Redesigning a Minibinder for a Microscilla TetR Family Regulator

The target was a putative TetR family transcriptional regulator from Microscilla.

Target sequence: MKPKDEAKDKAIKQATLDLVFEKGMAGVKMSEVAKKASIGTGSLYTYYKDKEALIETLYQDIEKQGTEILFKSISPDLPYPIKVKKVCFNYMTYLIKHQKEVVFKEQYQRSPFCYHTEEALSMDEKAARLIALINEGKNQHYLKQIPDLEMMLALDGIIKSIIHHYQMARQPVTQSIKERIFSICWDSLKA

Starting minibinder: SRYQGDKGYQYLKYRLKQIVSPVFSADDDDDDDEDDKKEKPRLVRTLLRIAMEGEADDAGMDAALAEYLKEHGSSKNPKKVERVFRKAREFFAQ

Backbone model:
């Protein structure tokens, strides 16, 4: 039994990502995905049995990529504030370079797909590593003693809000801007 | 939902897995490992839906437990399911 054609599978996933960005996840139809991927609708169903399977597989790929980007070049030996800075900078880079994936994840979280699929449980490495990083900082007295979720939400909100501003204004996010964003984030978290 | 957004969803999913998995590892030998493989993700999905839909209060948890046992509990160990729901209720109350 031959596995899926990787080039066609990539085209299907890219077409889906583009359509979700253009018209929202709820409005995407399998026939439109096939058309945009330049394949027959019947051929699409040999890759994915339904829209739910396609959405879930794409979500898993996006989460895997995002996790790899978020934790790139982070050594356990780094001083703690430097680890946090690298994670924050990696996240800013992700938001700038992977906007379609960000929109996809946000729509996924607001949809029934996020709790109706068999694969809902597979992508928790990011949460575990973020929580471990936070607890390291709390245990070493670098960080305030506030709930982990609130710290994660605060960082996410600060970074996303400011990055979104510059993207809407069509202004580049310079190194100076990234440094200011991190300074705001660090001052909100430090003990 | 108090768990809205990517970070809330990821945190919730992680914590629910930490609640469910130990209950199935720490207690009685099961008659069938395949039943546990299906039960754990089903419990996480159920609790995730309850939390994401804002139904994690006592009444919502009571209703969901009753519905779950009606649909899935006739051939399973309802003790493990009840323990999971109790731990999840404690988590949601934080």

All structures and changes in binding described here were computed by structure prediction, and none was measured at the bench.

Design 1 made the replacement P41→K in the binder's second helix, where the proline had no consistent contact with the target. It was inferior to the starting sequence by the score and was dropped. The lysine variant could not be placed reliably on the target, so its contacts offered no explanation.

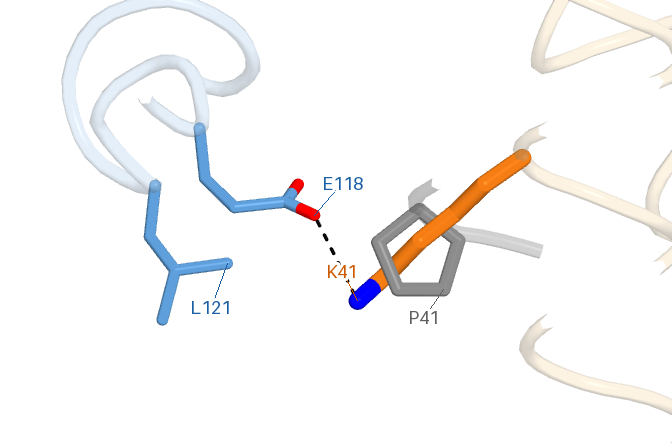
P41→K near target E118 and L121, with the old side chain in gray, the new one in orange and the target's residues in blue. Only one of the repeated predictions is pictured each time, with dashes for its possible hydrogen bonds; some don't hold up in repeat predictions, and the text doesn't count them.

Design 2 combined Y11→L in the first helix with R49→F in the second. The tyrosine had rested against target I131 and L149, and the arginine against target Y115. The pair was predicted to bind much more weakly and was discarded. With no dependable model of the complex, the loss could not be assigned to either replacement.

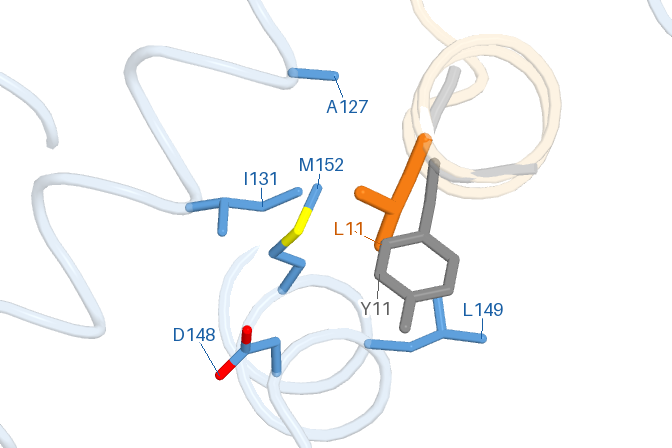
Y11→L, with the variant laid onto the earlier design's pose, beside target A127, I131, D148, L149 and M152.

Design 3 tested Y9→W in the first helix. This tyrosine lay against target Y59, Y108, Q109 and C114, and formed a hydrogen bond to the C114 backbone. The modelled interaction got weaker. The larger indole may have fitted the site poorly, although the binding arrangement was too uncertain to show this.

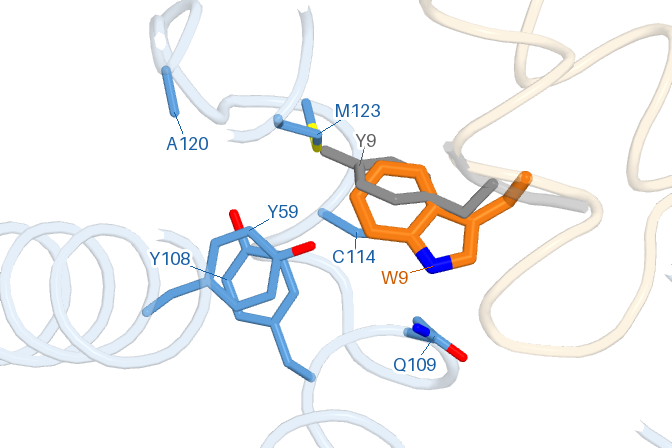
Y9→W among target Y59, Y108, Q109, C114, A120 and M123.

Design 4 introduced E53→D in the second helix, where the glutamate both touched and hydrogen bonded to target Y115. The replacement was expected to hurt, and the starting sequence remained the current lead. Aspartate keeps the charge but has a shorter reach and is less favorable in a helix. Either could have mattered, but the model again settled on no trustworthy arrangement.

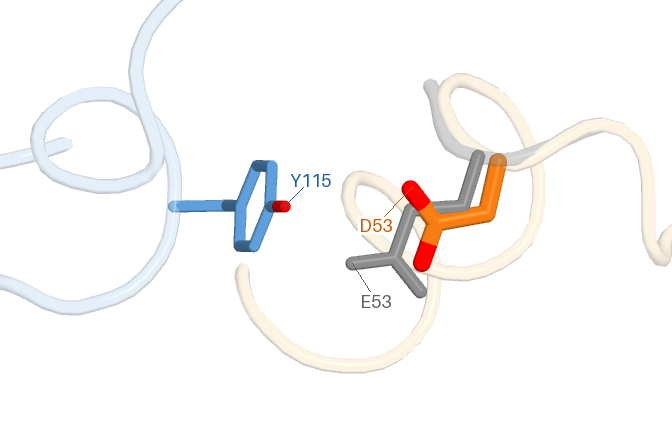
E53→D, with the variant laid onto the earlier design's pose, beside target Y115.

Design 5 returned to the proline that lacked a consistent target contact, this time with P41→A. It was predicted to bind more tightly and became the current lead. The alanine only grazed target E119, A120 and L121, but one helical turn away, binder R45 gained hydrogen bonds to the backbone of target C114, T117 and E119. A few contacts were lost, including the hydrogen bond from binder Y9. Since lysine had fared poorly here, removing proline was evidently not enough. A small side chain probably let the helix settle against the target loop.

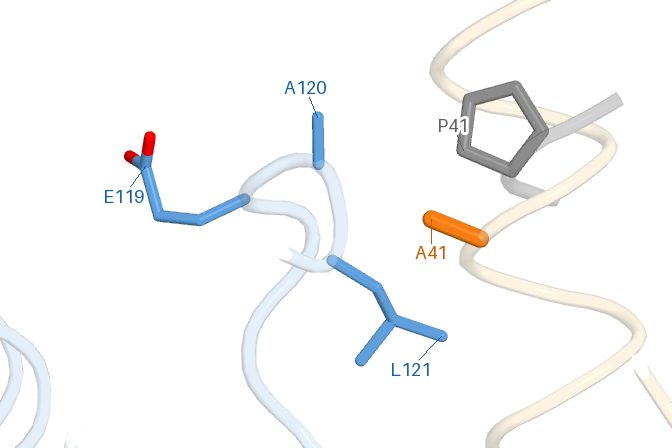
P41→A next to target E119, A120 and L121.

Design 6 made the replacement K7→F in the first helix. In the current lead, the lysine hydrogen bonded to target Y91, lay against L130 and formed a salt bridge with D156. The replacement was predicted to boost binding and was carried forward. The phenyl ring nestled among target L70, Y91, L130, M152, L155 and D156, while the backbone at binder positions 6 and 7 hydrogen bonded to D156. Filling this largely nonpolar pocket was apparently worth more than the salt bridge.

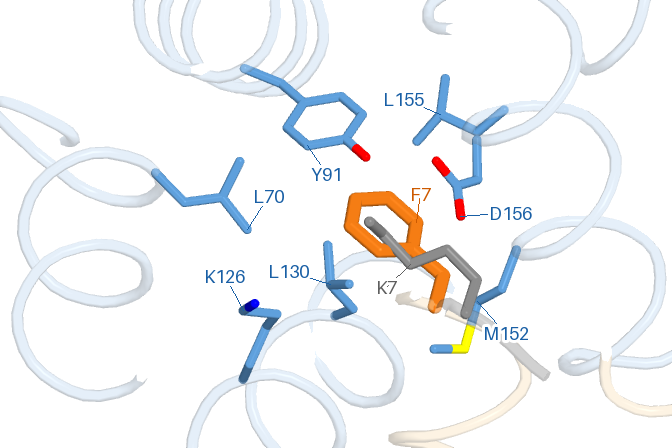
K7→F among target L70, Y91, K126, L130, M152, L155 and D156.

Design 7 brought together F7→Q, Y11→F and M52→I. F7 occupied the pocket just described, Y11 touched target I131, L149 and M152, and M52, in the second helix, touched target Y115. The modelled interaction became much weaker, and the set was rejected. Glutamine kept only M152 and D156 of the pocket contacts, and the backbone hydrogen bonds to D156 disappeared. F11 retained the tyrosine's partners, while I52 merely brushed the target. The emptied pocket was the likeliest cause, though the design did not isolate it.

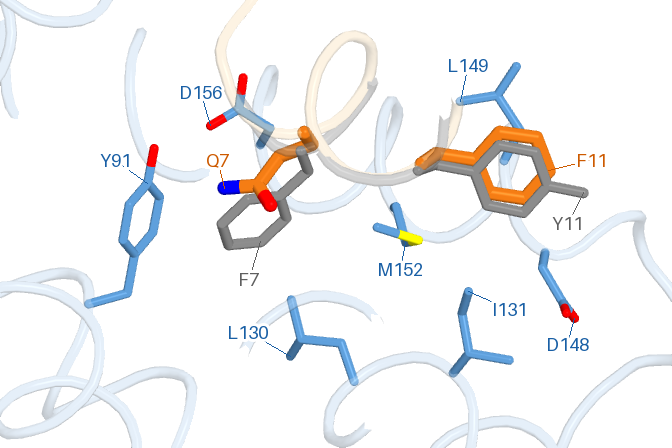
F7→Q and Y11→F with target Y91, L130, I131, D148, L149, M152 and D156.

Design 8 carried Y9→F, K17→Q and R49→Y. By this point Y9 touched only target Q109, and R49 lay against target Y115. K17, further along the first helix, touched target L121, hydrogen bonded to the S122 backbone and formed a salt bridge with D124. The combination was superior by the score, and all three replacements entered the current lead. F9 reached target C114 as well as Q109, Q17 lay against target M123, and Y49 contacted target Y115 and H116. Binder R45 also gained a hydrogen bond to target Y108. Closer packing may have offset the lost salt bridge, but no single replacement could be credited.

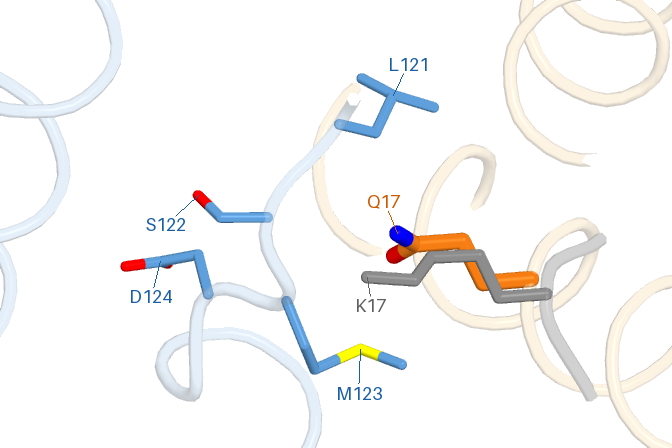
K17→Q beside target L121, S122, M123 and D124.

Design 9 paired F7→I with K13→L, both in the first helix. F7 sat in its pocket, now also touching target K126, whereas K13 made only a glancing contact with target Y59. Together they were predicted to diminish binding and were not kept. Leucine found target L121, but isoleucine reached only M152 and D156, and the backbone hydrogen bonds to D156 were lost. Although its effect was not separated from the leucine's, the short, branched side chain suggested that nonpolar character alone could not fill the pocket.

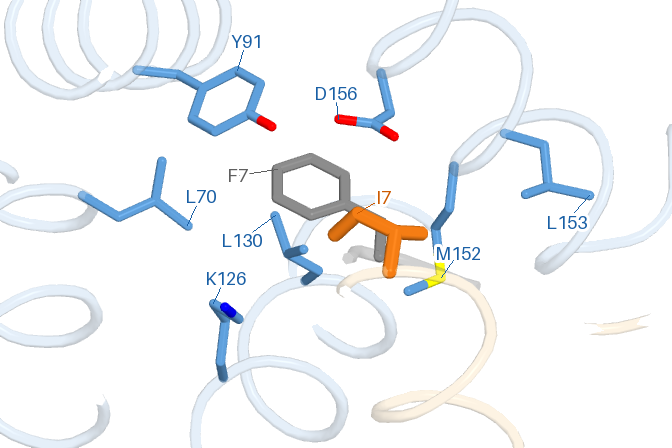
F7→I with target L70, Y91, K126, L130, M152, L153 and D156.

Design 10 exchanged the same pocket residue on its own, with F7→R. It was far inferior by the score, so phenylalanine stayed. Arginine formed a salt bridge with target D156 and still touched Y91, L130 and M152, but it missed L70 and L155 and brought its positive charge close to K126. Binder D6 also lost its salt bridge to that lysine. As with the original K7, pairing with D156 seemed a poor substitute for a nonpolar ring.

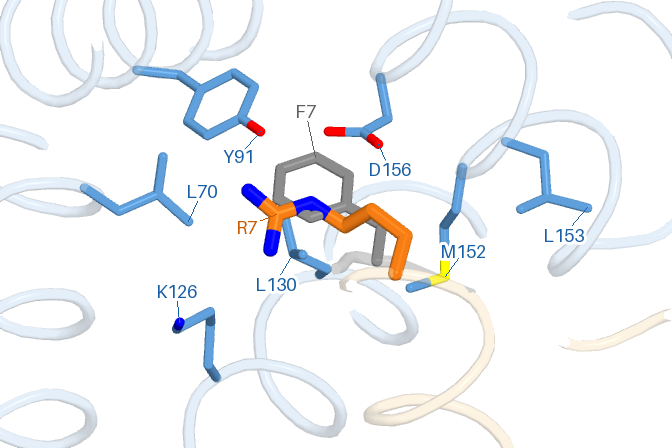
F7→R with target L70, Y91, K126, L130, M152, L153 and D156.

Design 11 combined D6→T with Y49→F. The aspartate, in the first helix, formed salt bridges with target K105 and K126 and hydrogen bonded to Q109 and, through its backbone, to D156, despite lying near the like-charged E63. Y49 touched target Y115 and H116. This design was predicted to bind more weakly and was set aside. Threonine only skimmed target Q109, D156 and K160, and F49 kept Y115 but lost H116. The missing salt bridges were a plausible cause, though the lost tyrosine hydroxyl may have contributed.

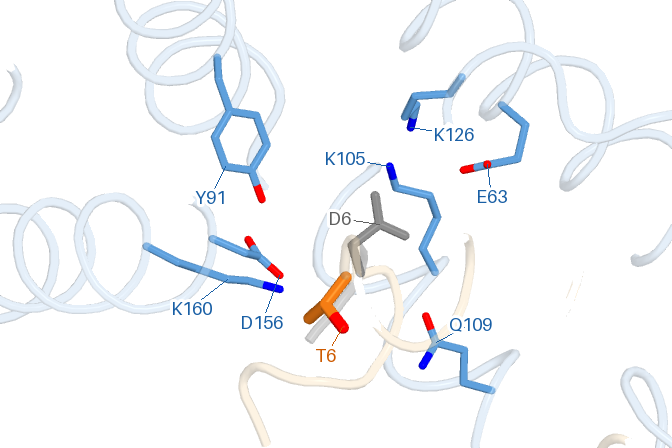
D6→T among target E63, Y91, K105, Q109, K126, D156 and K160.

Design 12 tested Y11→R, replacing the ring that lay against target I131, L149 and M152. Predicted binding was essentially unchanged, and the current lead kept its tyrosine. Arginine gave up I131 but still touched L149 and M152, and it added a salt bridge with target D148. The gain and the loss probably balanced, with the long aliphatic portion of arginine standing in for part of the ring.

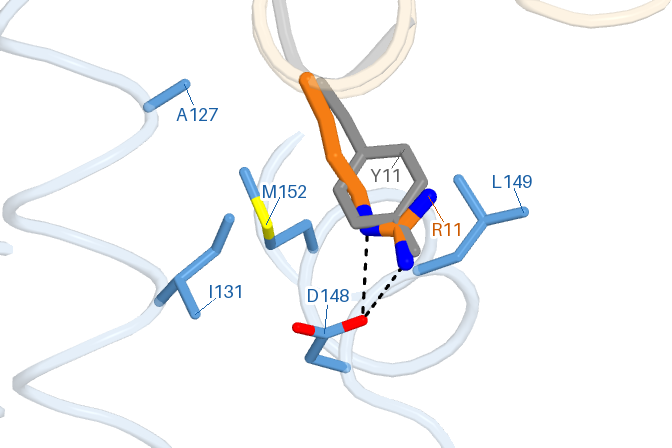
Y11→R beside target A127, I131, D148, L149 and M152.

Design 13 introduced F7→H and M52→H, at the pocket residue and at the methionine resting on target Y115. The pair was expected to hurt considerably and was dropped. H7 hydrogen bonded to target D156 and touched Y91 and M152, but no longer reached L70, K126, L130 or L155. H52 hydrogen bonded to target Y115, while binder A41 lost touch with target L121. A smaller, polar ring probably suited the pocket poorly, although H52 could have shared the responsibility.

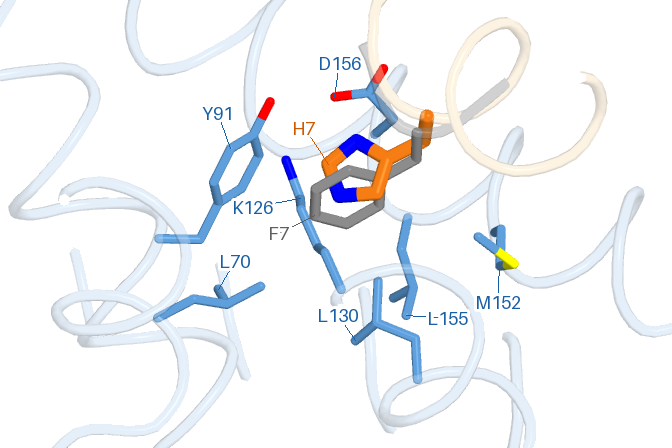
F7→H with target L70, Y91, K126, L130, M152, L155 and D156.

Design 14 made the replacements G8→Y and Q10→S in the first helix. The glycine had only faint contact with target L149 and L153, and the glutamine hydrogen bonded to target Y59 and E63. The modelled interaction got stronger, and this design became the current lead. Y8 lay against both leucines, while S10 took new hydrogen bond partners, target D124 and K126. Binder Y3 moved from target L149 to Q109 and R110, and F7 lost contact with target L70. Covering the leucines with a ring may have helped, as may removing a flexible glycine from the helix, but the serine's share could not be separated.

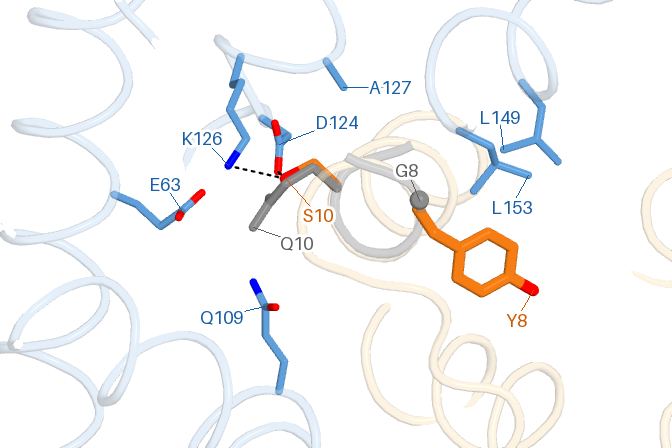
Q10→S and G8→Y with target E63, Q109, D124, K126, A127, L149 and L153.

Design 15 tested D6→Y alone, at the aspartate that bridged target K105 and K126 and hydrogen bonded to Q109. It was predicted to diminish binding sharply and was rejected. The tyrosine made extensive contact, lying against target Y91, Y94, K105 and K126 and hydrogen bonding to both lysines. The salt bridges were gone, however, and binder Y3 left target Q109 and R110. Taken with the threonine design, this suggested that negative charge mattered more here than added contact area.

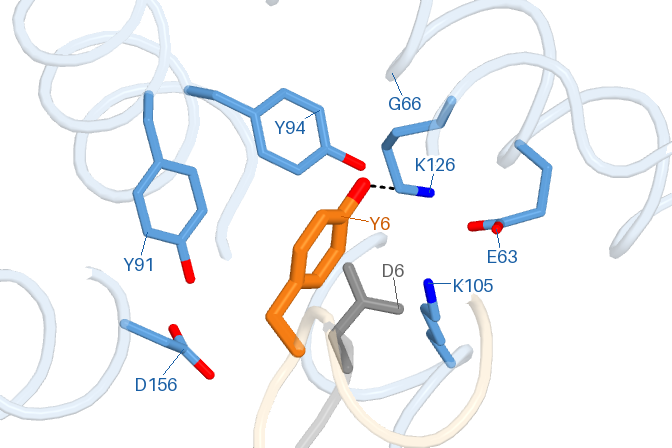
D6→Y among target E63, G66, Y91, Y94, K105, K126 and D156.

Design 16 made the replacement Y3→W in the loop before the first helix, where tyrosine touched target Q109 and R110 and hydrogen bonded to Q109. The two were about level by the score, and the tyrosine stayed. Tryptophan preserved those interactions and also reached target E106, so the site appeared to accept either ring without rewarding the larger one.

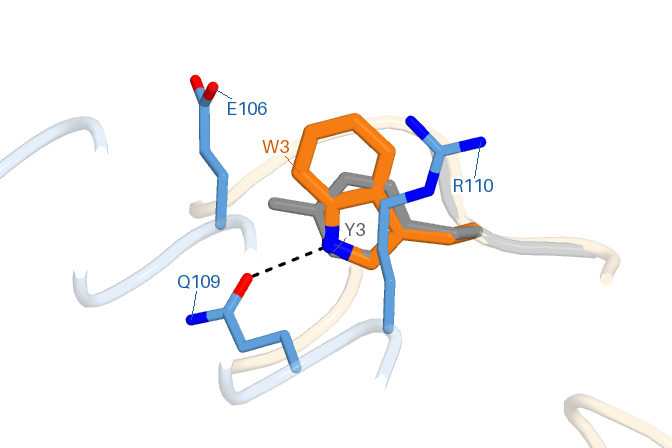
Y3→W beside target E106, Q109 and R110.

The best design overall was design 14, which carried K7→F, G8→Y, Y9→F, Q10→S, K17→Q, P41→A and R49→Y. It was far superior to the starting minibinder by the score, and its interface was predicted with confidence.

Final sequence: SRYQGDFYFSYLKYRLQQIVSPVFSADDDDDDDEDDKKEKARLVRTLLYIAMEGEADDAGMDAALAEYLKEHGSSKNPKKVERVFRKAREFFAQ

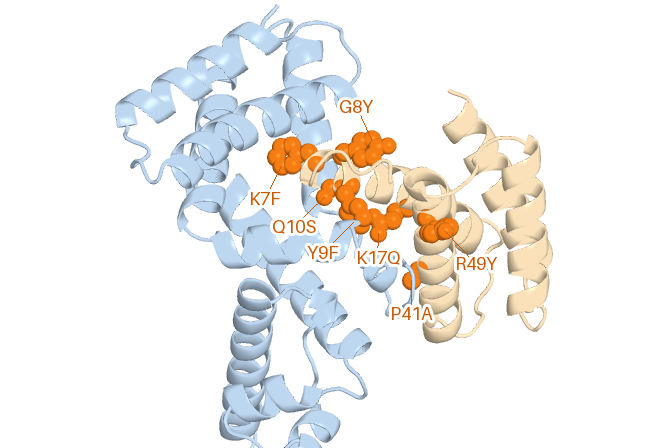
The whole final complex, with the target in pale blue, the binder in pale orange and the side chains that differ from the start as orange spheres.

On the binder's first helix, the predictions favored phenylalanine at position 7, in the pocket lined by target Y91, L130 and M152, and aspartate at position 6, between target K105 and K126. Rings at positions 8, 11 and 14 covered the nonpolar surface formed by target A127, A128, I131, L149 and L153, though arginine served about as well at 11. F9 lay against target Q109 and C114, and the polar S10, K13 and Q17 engaged target D124. Y8, F9, S10 and Q17 were supported only as members of combined replacements. In the preceding loop, position 3 accepted tyrosine or tryptophan.

On the second helix, the predictions favored a small alanine at position 41, against target A120 and L121. Nearby, binder R45 hydrogen bonded to the backbone of the target loop and paired with E56, binder R42 paired with target E118, and binder L48, Y49 and E53 gathered around target Y115. Of these, R42, R45 and L48 were never varied, so their roles rested on modelled contacts alone.

The predictions argued most clearly against arginine at binder position 7 and tyrosine at 6. From combined replacements, they also cautioned against smaller or polar side chains at 7 and against giving up the negative charge at 6. Tryptophan at 9, lysine at 41 and aspartate at 53 were each disfavored in the starting minibinder.